# Designing a strand-rich minibinder against a fungal methyltransferase: the interface, position by position

Target, an S-adenosyl-L-methionine-dependent methyltransferase from Pezizomycotina (possibly one domain of it): MDGDGTVPLDDTYVQTVEHHGRLFQHYAVTQGAYFAPVDEWEISRLELMHSIFCMVFDNRLIFPPVRSPRRILDCGCGGGSWAVAAAQQYPESEVLGIDISPHMMPDDIPDNLDLQVDDLNNRFNYPHNHFDVIHSQMVAGGIHVNRWQSYLGDIYKALRPGGWCQMVEIYFNAQSDNGALTRDHALSRWSRQYLEAMQPWKNPRAPLQLSNWMRSAGFSEVDTRLIPLPMCGWSSDAREYHIGAANSSHVSQLLHTLGLYPMTAFRGMTIEAFEELVAEARIEAANPSLKPYFPLYVCIGRKPRRR

Starting binder, a 68-residue minibinder: MITAEEFIELANEFLKKMGIDEKLYIEEKSAQEYIELFKKQNIDVVPLSDGDLVFEAPDRQVRIKKKR

Co-folded model of the target and the binder:
Amino acid sequence: MDGDGTVPLDDTYVQTVEHHGRLFQHYAVTQGAYFAPVDEWEISRLELMHSIFCMVFDNRLIFPPVRSPRRILDCGCGGGSWAVAAAQQYPESEVLGIDISPHMMPDDIPDNLDLQVDDLNNRFNYPHNHFDVIHSQMVAGGIHVNRWQSYLGDIYKALRPGGWCQMVEIYFNAQSDNGALTRDHALSRWSRQYLEAMQPWKNPRAPLQLSNWMRSAGFSEVDTRLIPLPMCGWSSDAREYHIGAANSSHVSQLLHTLGLYPMTAFRGMTIEAFEELVAEARIEAANPSLKPYFPLYVCIGRKPRRR
Amino acid sequence: MITAEEFIELANEFLKKMGIDEKLYIEEKSAQEYIELFKKQNIDVVPLSDGDLVFEAPDRQVRIKKKR
């Protein structure tokens, strides 16, 4: 089992702690590794988020031109939705999913998928030049502020020459291009509180640096896209309208789930004040007149081919 | 990839939109040096693959579109 250099599961990763009605991984909150819940409500939210991303990406799992990947790594696989989908779409591939939490990992997985518990803040133990594709999605909440350059370096080393890294990150700074969303709106205050609460531990502005870090690590063919991810159905474009309409319930859950621990435990916000902020932010996030969105950054880069 | 001249043009458009009475010159600093100055002012500059620049401040995002 441990020939691939992963850390074996032990009781340290299994323990949970309750905080205001939600379950958190004890290791993660005590080590400052991750501050979102690991309960059934979070599993459901992650499944919903995966379905939203499927709509955004037209069901594409791999963005660069990789025809027949043999080895795929999913960094921070969460409930496993992307990893399971990749294993199903590429049945001849070996897919490895890594997450800090054993709590959310599914039991019934494809034969070509392996799920392992590890903290991405630890140095990679994978063979060099091994994977065809490394997928990194929504890990900015878990990667330590000082780990990012070494994280991209580890990804680079683990990729075969000509292999690709793809990264997907929401920048949790609520925006509206029509000027209606002001600094004093609850949604804006939620973003500010979240970014400030996370900053001592994590880099909540990491989505803005993906291309710089890829280039610094030695990647070529770096491609960066910004997709406004609507929080509700407000777009005049039918496709974007349907994405926003579907994303409305996900945003409602996300505002509570991602804020709960950082704002109450790190910012000293009472649970009552937190719940009021979230309630007001939810109303604004669902208001089509505000045209609210989160910036979604997508970045891909290629490890140069050898000569 | 955006050229230094294209970067300076788009960055000056951003400054004009922000009402900042300053102008950047290619002869004074490189594009990368200007990006670092923006970062010191807590403004991240994100070049996109379509040639646009995104200026990400803590409370505001401004996307400046490449004219060609």

Enzymes of this family transfer methyl groups from S-adenosyl-L-methionine to other molecules. Every structure, contact and binding effect below was calculated, none was measured, and whether any of these designs binds in reality is unknown.

The target site mixes greasy and charged surface. L208, L226, P295 and Y297 offer hydrophobic contact, R183, R205 and R215 carry positive charge, and D223 and T224 form a polar strand segment. Y171, N173, Q175 and S176 sit in loops.

The binder met this surface mainly with three strands. In strand 1, D44 paired with target R205, V46 packed against L208 and Y297, and L48 against T224 and L226. S49, just after it, hydrogen-bonded to D223 and T224. In strand 2, V54 touched L226 and E56 reached Y171, L208 and Y297. The backbones of A57 and P58 bonded to N173, and Q61 in strand 3 met Q175 and Y293.

Each step below was tried on the best design so far, called the reference.

## The hydrophobic face of strand 1

The first step was L48V. It was predicted to destabilize the complex strongly, so the starting design remained the reference. L48 had packed on target T224 and L226; with valine, the model gave no trustworthy placement, so there are no new contacts to read. Valine is smaller than leucine and probably fills the space beside L226 less well, though that alone hardly explains so large a drop.

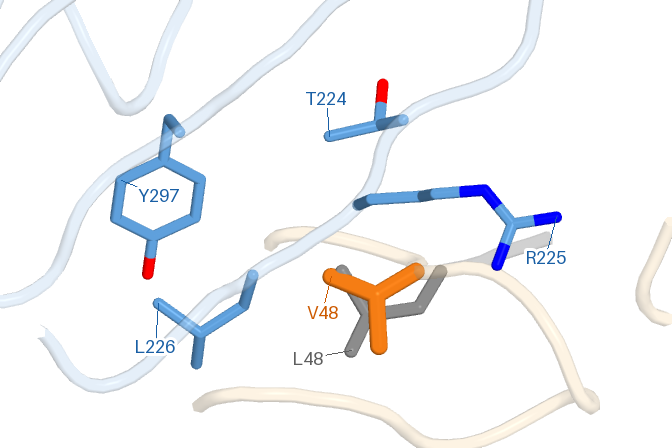
Close-up of L48V, with the old side chain in gray, the new one in orange and target residues T224, R225, L226 and Y297 in blue. In every panel, a dashed line is a polar contact in that particular model; the text follows the consensus of the predictions, so the two can differ.

Next came V46W, also in strand 1. The modelled interaction got much weaker, and the reference stood. V46 had nestled against L208 and Y297 of the target, and the tryptophan variant could not be placed reliably there. The likeliest reason is size: tryptophan is far bulkier than valine.

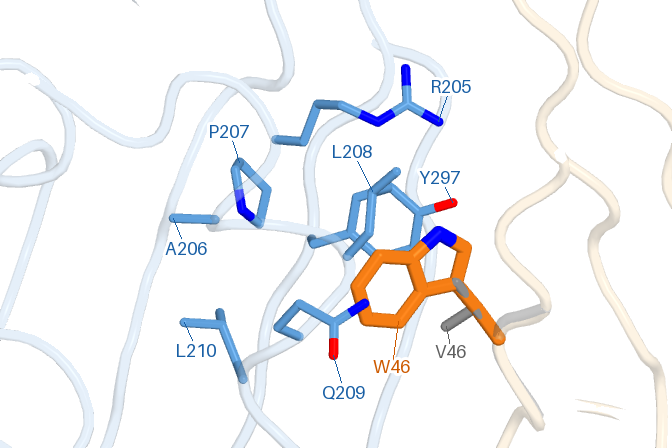
Close-up of V46W, laid onto the earlier design's pose, with target residues including L208, Q209 and Y297.

## Across the three strands

The third step joined V46I + Q61E, one change in strand 1 and one in strand 3. Together they were predicted to be highly deleterious, and the reference did not change. V46 had its contacts with L208 and Y297, while Q61 bonded to Q175 through its backbone and to Y293 through its side chain. The variant's binding pose was too uncertain to show what replaced them. The new negative charge at 61 may have been costly, but the pair cannot be separated.

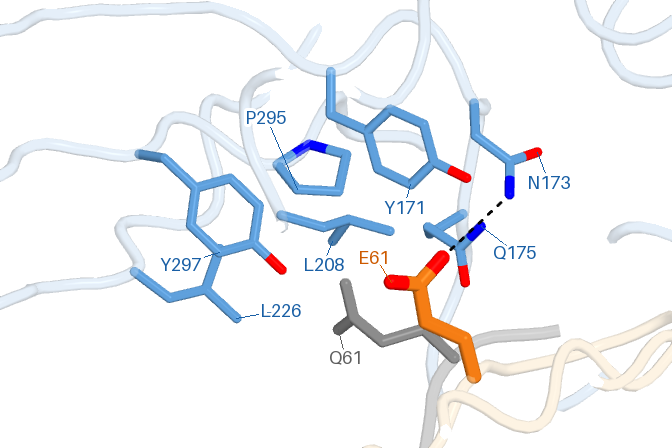
Close-up of Q61E, with target residues including Q175, Y293's neighbor P295, and Y297.

The fourth step, V54W + A57W + P58T, changed strand 2 and the loop after it. It was predicted to diminish binding severely, so it was not carried forward. V54 had packed on target L226, and the backbones of A57 and P58 had both bonded to N173. No dependable arrangement emerged for the variant. Two large tryptophans in place of small side chains probably crowded the interface, though which change mattered most is unknown.

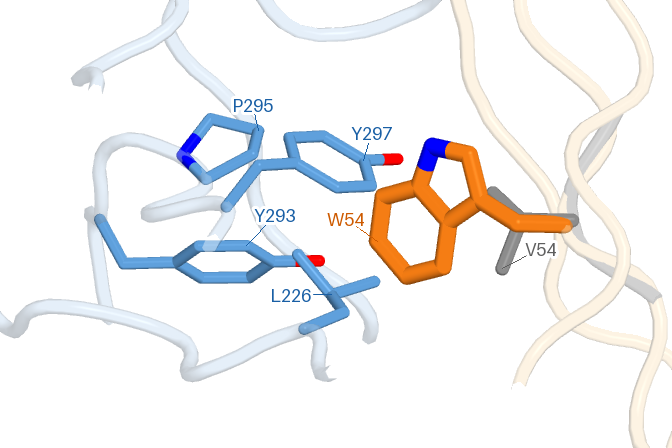
Close-up of V54W, laid onto the earlier design's pose, with target residues L226, Y293, P295 and Y297.

Step five, V46F + A57L + Q61R, touched all three strands. The complex was predicted to be strongly destabilized, and the reference held. The original residues had met L208 and Y297 (V46), N173 (A57) and Q175 and Y293 (Q61). Where the new side chains would settle was left unresolved by the model. All three are larger than those they replaced, so crowding is a reasonable guess, but no single change can be blamed.

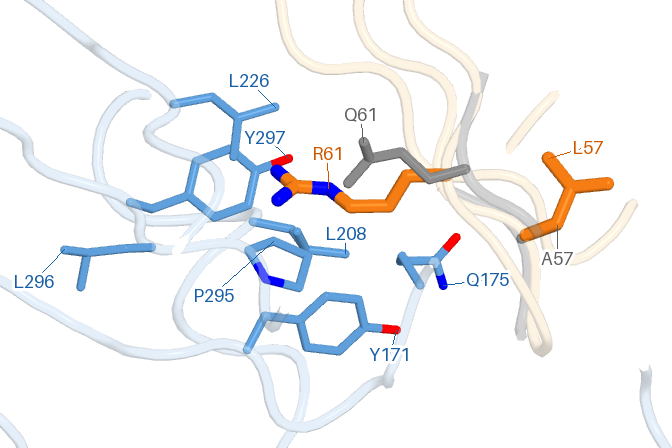
Close-up of Q61R and A57L, laid onto the earlier design's pose, with target residues including Y171, Q175, L226 and Y297.

## The loop into strand 3

Step six was N42E + D59G + R60Q. It was predicted to be strongly deleterious, again leaving the reference in place. The three original residues had only marginal contact with the target: N42 near R205, D59 near R183 and R60 near Q175. The variant's pose could not be trusted. Such thin contacts do not explain so large a loss, and the three changes were never tested apart.

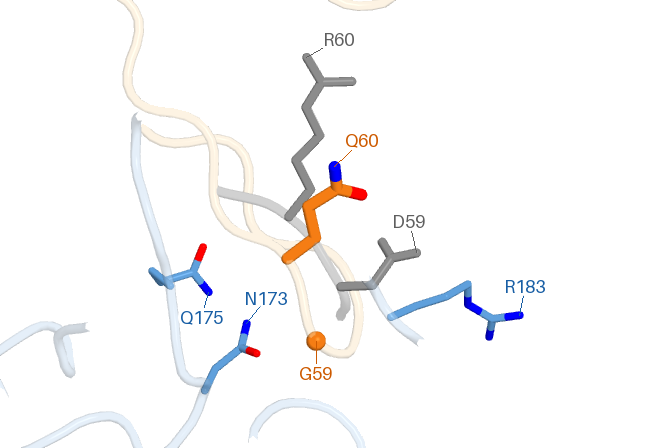
Close-up of D59G and R60Q, with target residues N173, Q175 and R183.

Step seven paired Q32E, in helix 2, with P58Q, in the loop. This one was predicted to boost binding, and the double variant became the new reference. Position 32 had no steady contact with the target before or after. P58 gave up its backbone bond to N173, but neighboring D59 made one instead. E56 now formed a salt bridge with R205 and a hydrogen bond to Y171, while V46 lost its packing on Y297. The new charge pairing with R205 may account for some of the gain; how the two changes share it is unknown.

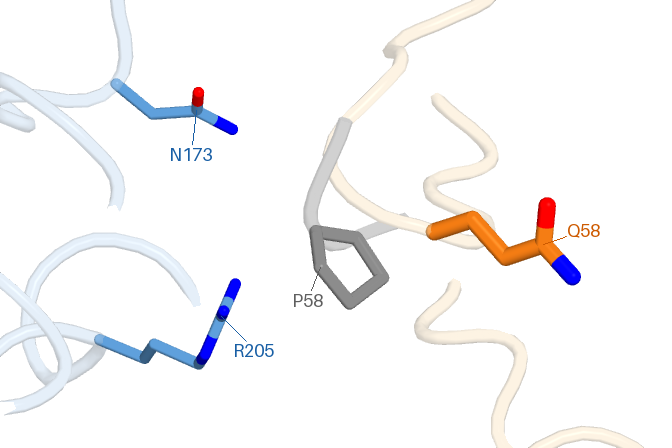
Close-up of P58Q, with target residues N173 and R205.

Step eight, R60T + R63I, altered two strand 3 residues. It was predicted to be roughly neutral, so the reference was kept. The R60 side chain had bonded to the backbone of S176, and T60 had no steady contact. Position 63 stayed marginal, shifting from L226 to Y293. Elsewhere, D44 regained a bond to Q209 and Q61 one to Y293, but Q61 lost its backbone bond to Q175 and its contacts with Y171 and Y297. Gains and losses may simply have offset each other.

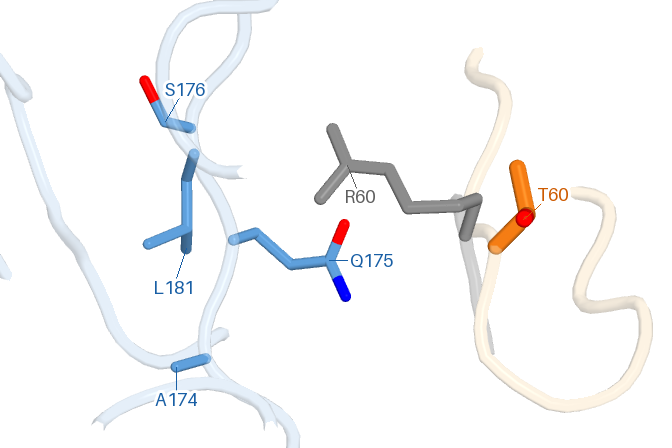
Close-up of R60T, with target residues A174, Q175, S176 and L181.

## Position 56, in the middle of strand 2

Step nine was the single change E56Y. It was predicted to stabilize the complex, and Y56 entered the reference. E56 had held a salt bridge with R205 and a hydrogen bond to Y171. Y56 gave those up, but packed on Y171, L208 and Y297 and hydrogen-bonded to Y297; V46 also regained its contact with Y297. A plausible reading is that an aromatic side chain suits this largely hydrophobic, tyrosine-rich patch better than a charged one.

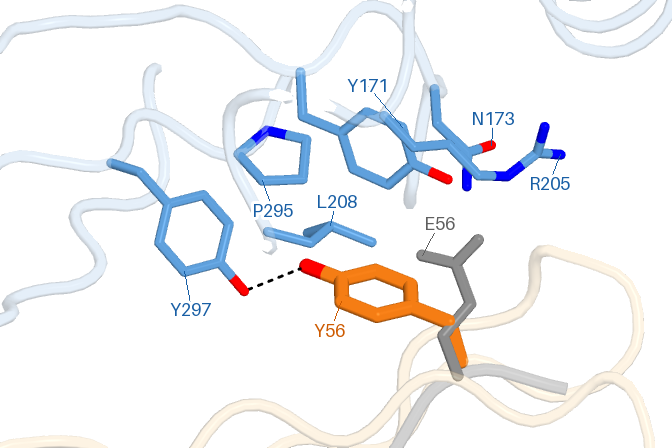
Close-up of E56Y, with target residues Y171, N173, R205, L208, P295 and Y297.

Step ten replaced that tyrosine: Y56I. The modelled interaction became weaker, so Y56 stayed. Isoleucine kept only the packing on L208, losing contact with Y171 and both the packing and the hydrogen bond to Y297. V46 let go of Y297 as well, while Q61 picked up P295. Isoleucine is hydrophobic but has neither an aromatic ring nor a hydroxyl, which probably explains the loss.

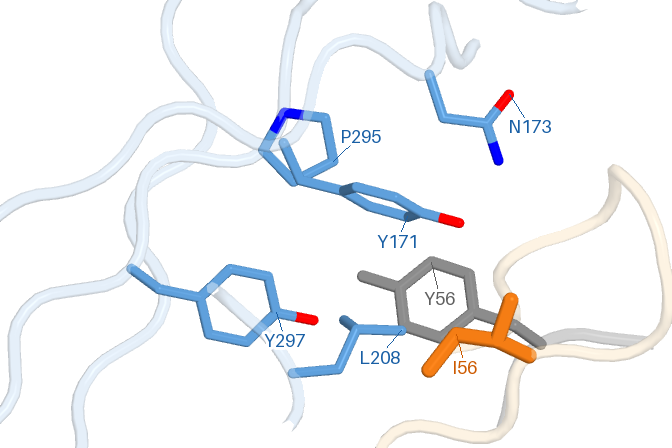
Close-up of Y56I, with target residues Y171, N173, L208, P295 and Y297.

## From the end of strand 1 to Q61

Step eleven combined V46E + L48Q + S49P. It was predicted to diminish binding drastically, and the reference was unchanged. V46 had packed on L208 and Y297, L48 on L226, and S49 had bonded to D223 and T224 through both side chain and backbone. The model settled on no reliable pose for the variant. Charged and polar groups in place of V46 and L48 probably suited the greasy target residues poorly, but S49P may have contributed too.

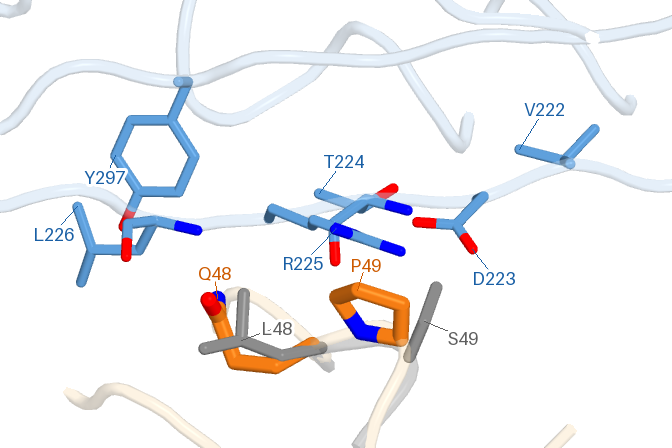
Close-up of S49P and L48Q, laid onto the earlier design's pose, with target residues including D223, T224 and L226.

Step twelve was Q61L alone. It was predicted to be highly deleterious, and Q61 was retained. L61 kept the backbone bond to Q175 and the packing on it, but lost the side-chain bond to Y293. Elsewhere, D59 lost its salt bridge with R205, while D44 gained Q209 and Y56 gained P295. These mixed shifts do not fully explain the size of the drop.

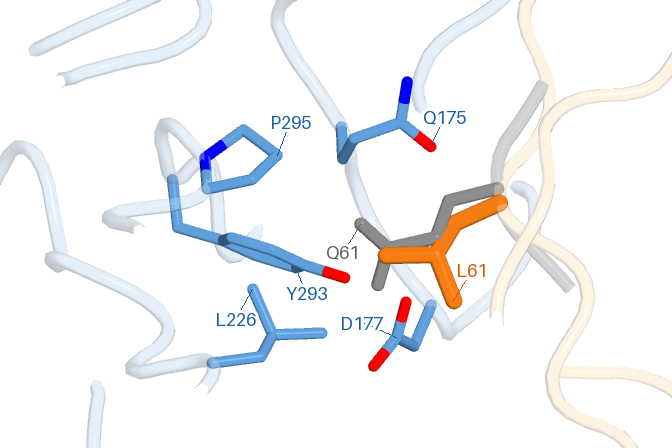
Close-up of Q61L, with target residues Q175, D177, L226, Y293 and P295.

Step thirteen, L48D + V54A + D59Q, was predicted to destabilize the complex strongly, and none of it was kept. L48 and V54 had both packed on L226. D59 had a salt bridge with R205 and backbone bonds to N173 and Q175. The variant yielded no interpretable interface. Glutamine is neutral and cannot replace the salt bridge, which may be part of the cost, alongside the two changes facing L226.

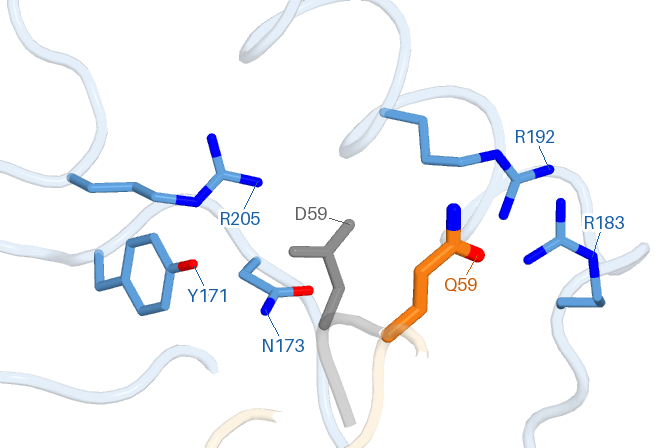
Close-up of D59Q, laid onto the earlier design's pose, with target residues Y171, N173, R183, R192 and R205.

Step fourteen, L48I + R60K, was predicted to be deleterious, though less severely, and the reference stood. I48 packed on T224 rather than L226, while K60 stayed at the margin near Q175 and S176. Losing the greasy contact with L226 is the likelier cause, but the two changes were not separated.

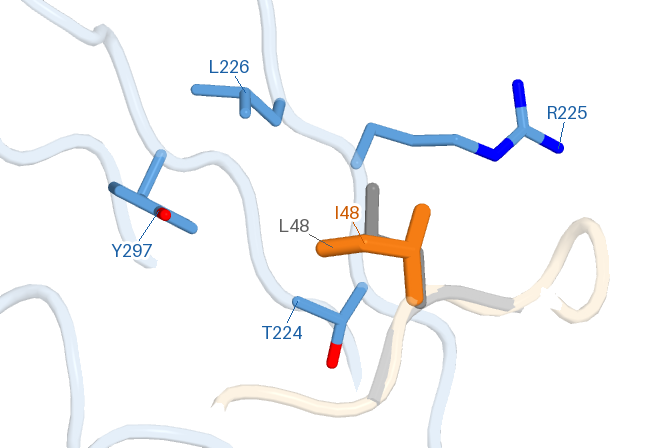
Close-up of L48I, with target residues T224, R225, L226 and Y297.

## Strand 3 and the binder's first residue

Step fifteen brought together E28G + R60K + Q61L. The combination was predicted to be beneficial and became the reference. Position 28, in a loop, had no steady target contact before or after. The K60 side chain bonded to the backbone of S176, and L61 kept its backbone bond to Q175 while packing on both Q175 and P295. The bond to Y293 was lost, as it had been with Q61L alone. The added hydrophobic contact with P295 may have helped, but Q61L had fared badly by itself, so the benefit depended on its partners, and which one mattered is unresolved.

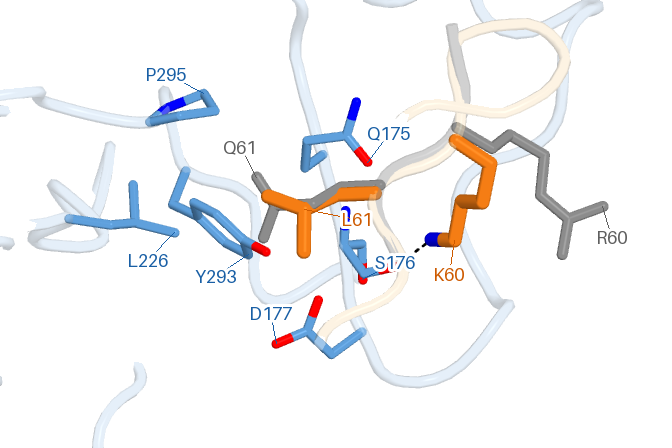
Close-up of Q61L and R60K, with target residues Q175, S176, D177, L226, Y293 and P295.

Step sixteen, M1E + S49Y + K60N, was predicted to weaken binding greatly, so the reference remained. M1 had packed on R215, S49 had bonded to D223 and T224, and K60 had bonded to the backbone of S176. No credible pose showed whether anything replaced them. Tyrosine is much larger than serine and may not fit beside D223 and T224, though the other two changes could share the cost.

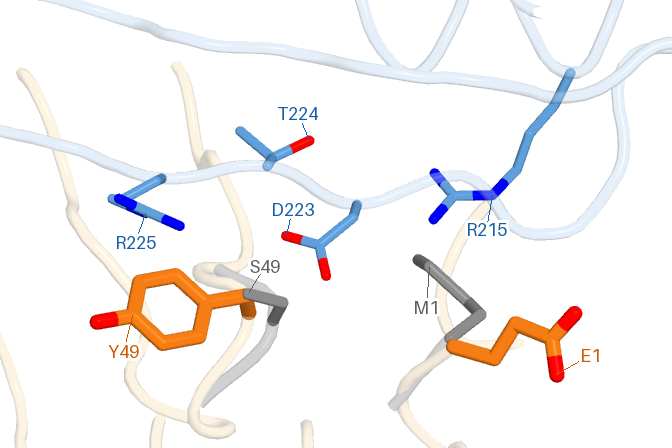
Close-up of S49Y and M1E, laid onto the earlier design's pose, with target residues R215, D223, T224 and R225.

Step seventeen, M1F + D59L + K60R, was also predicted to be strongly deleterious and was set aside. D59 had by then formed salt bridges with both R183 and R205, besides its backbone bonds to N173 and Q175. The variant's placement was again unreliable. Leucine has no charge to offer the two arginines, a likely but unisolated part of the loss.

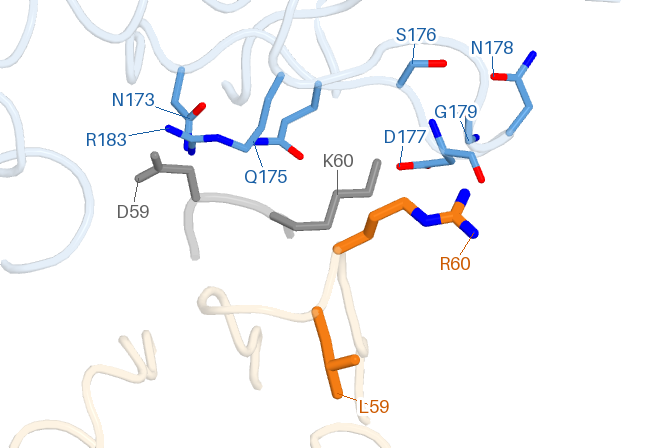
Close-up of D59L and K60R, laid onto the earlier design's pose, with target residues including N173, Q175, S176 and R183.

The best design overall was therefore the one from step fifteen, carrying E28G, Q32E, E56Y, P58Q, R60K and Q61L. It was predicted to bind far better than the start: MITAEEFIELANEFLKKMGIDEKLYIEGKSAEEYIELFKKQNIDVVPLSDGDLVFYAQDKLVRIKKKR

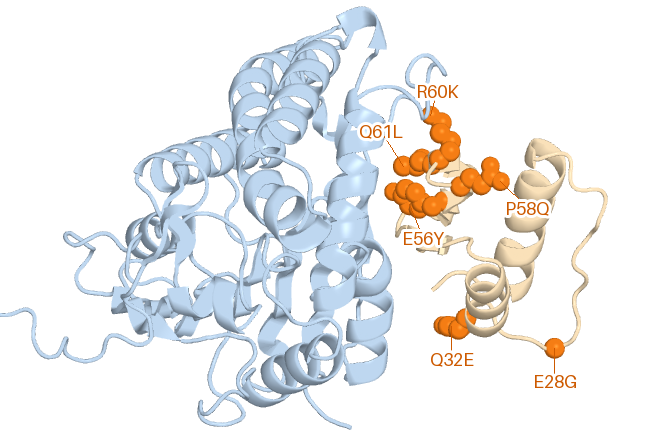
The whole final complex, with the target in pale blue, the binder in pale orange and the side chains that differ from the start as orange spheres.

## What this target wants from a binder

The predictions favor a compact hydrophobic core: valine at 46 against L208 and Y297, leucine at 48 against L226, and valine at 54 beside it. V46W and L48V did badly alone; the other replacements at these positions also lost, but in company. Position 56 gave the clearest lesson, since tyrosine outdid both glutamate and isoleucine in single changes. It favors an aromatic ring with a hydroxyl among Y171, L208 and Y297.

Around that core, polar contacts deserve care. Serine at 49 matched D223 and T224, and an acid at 59 suited R183 and R205; every replacement tried at either position lost, though always within a group. Lysine at 60 could reach the backbone of S176, but its own value is unproven, and R60T with R63I was about neutral earlier on. Leucine at 61 should be judged together with its neighbors, because it was harmful alone and acceptable only in combination.

What the predictions advise against is bulk at 46, polar or charged groups at 46 and 48, and, more tentatively, loss of the negative charge at 59.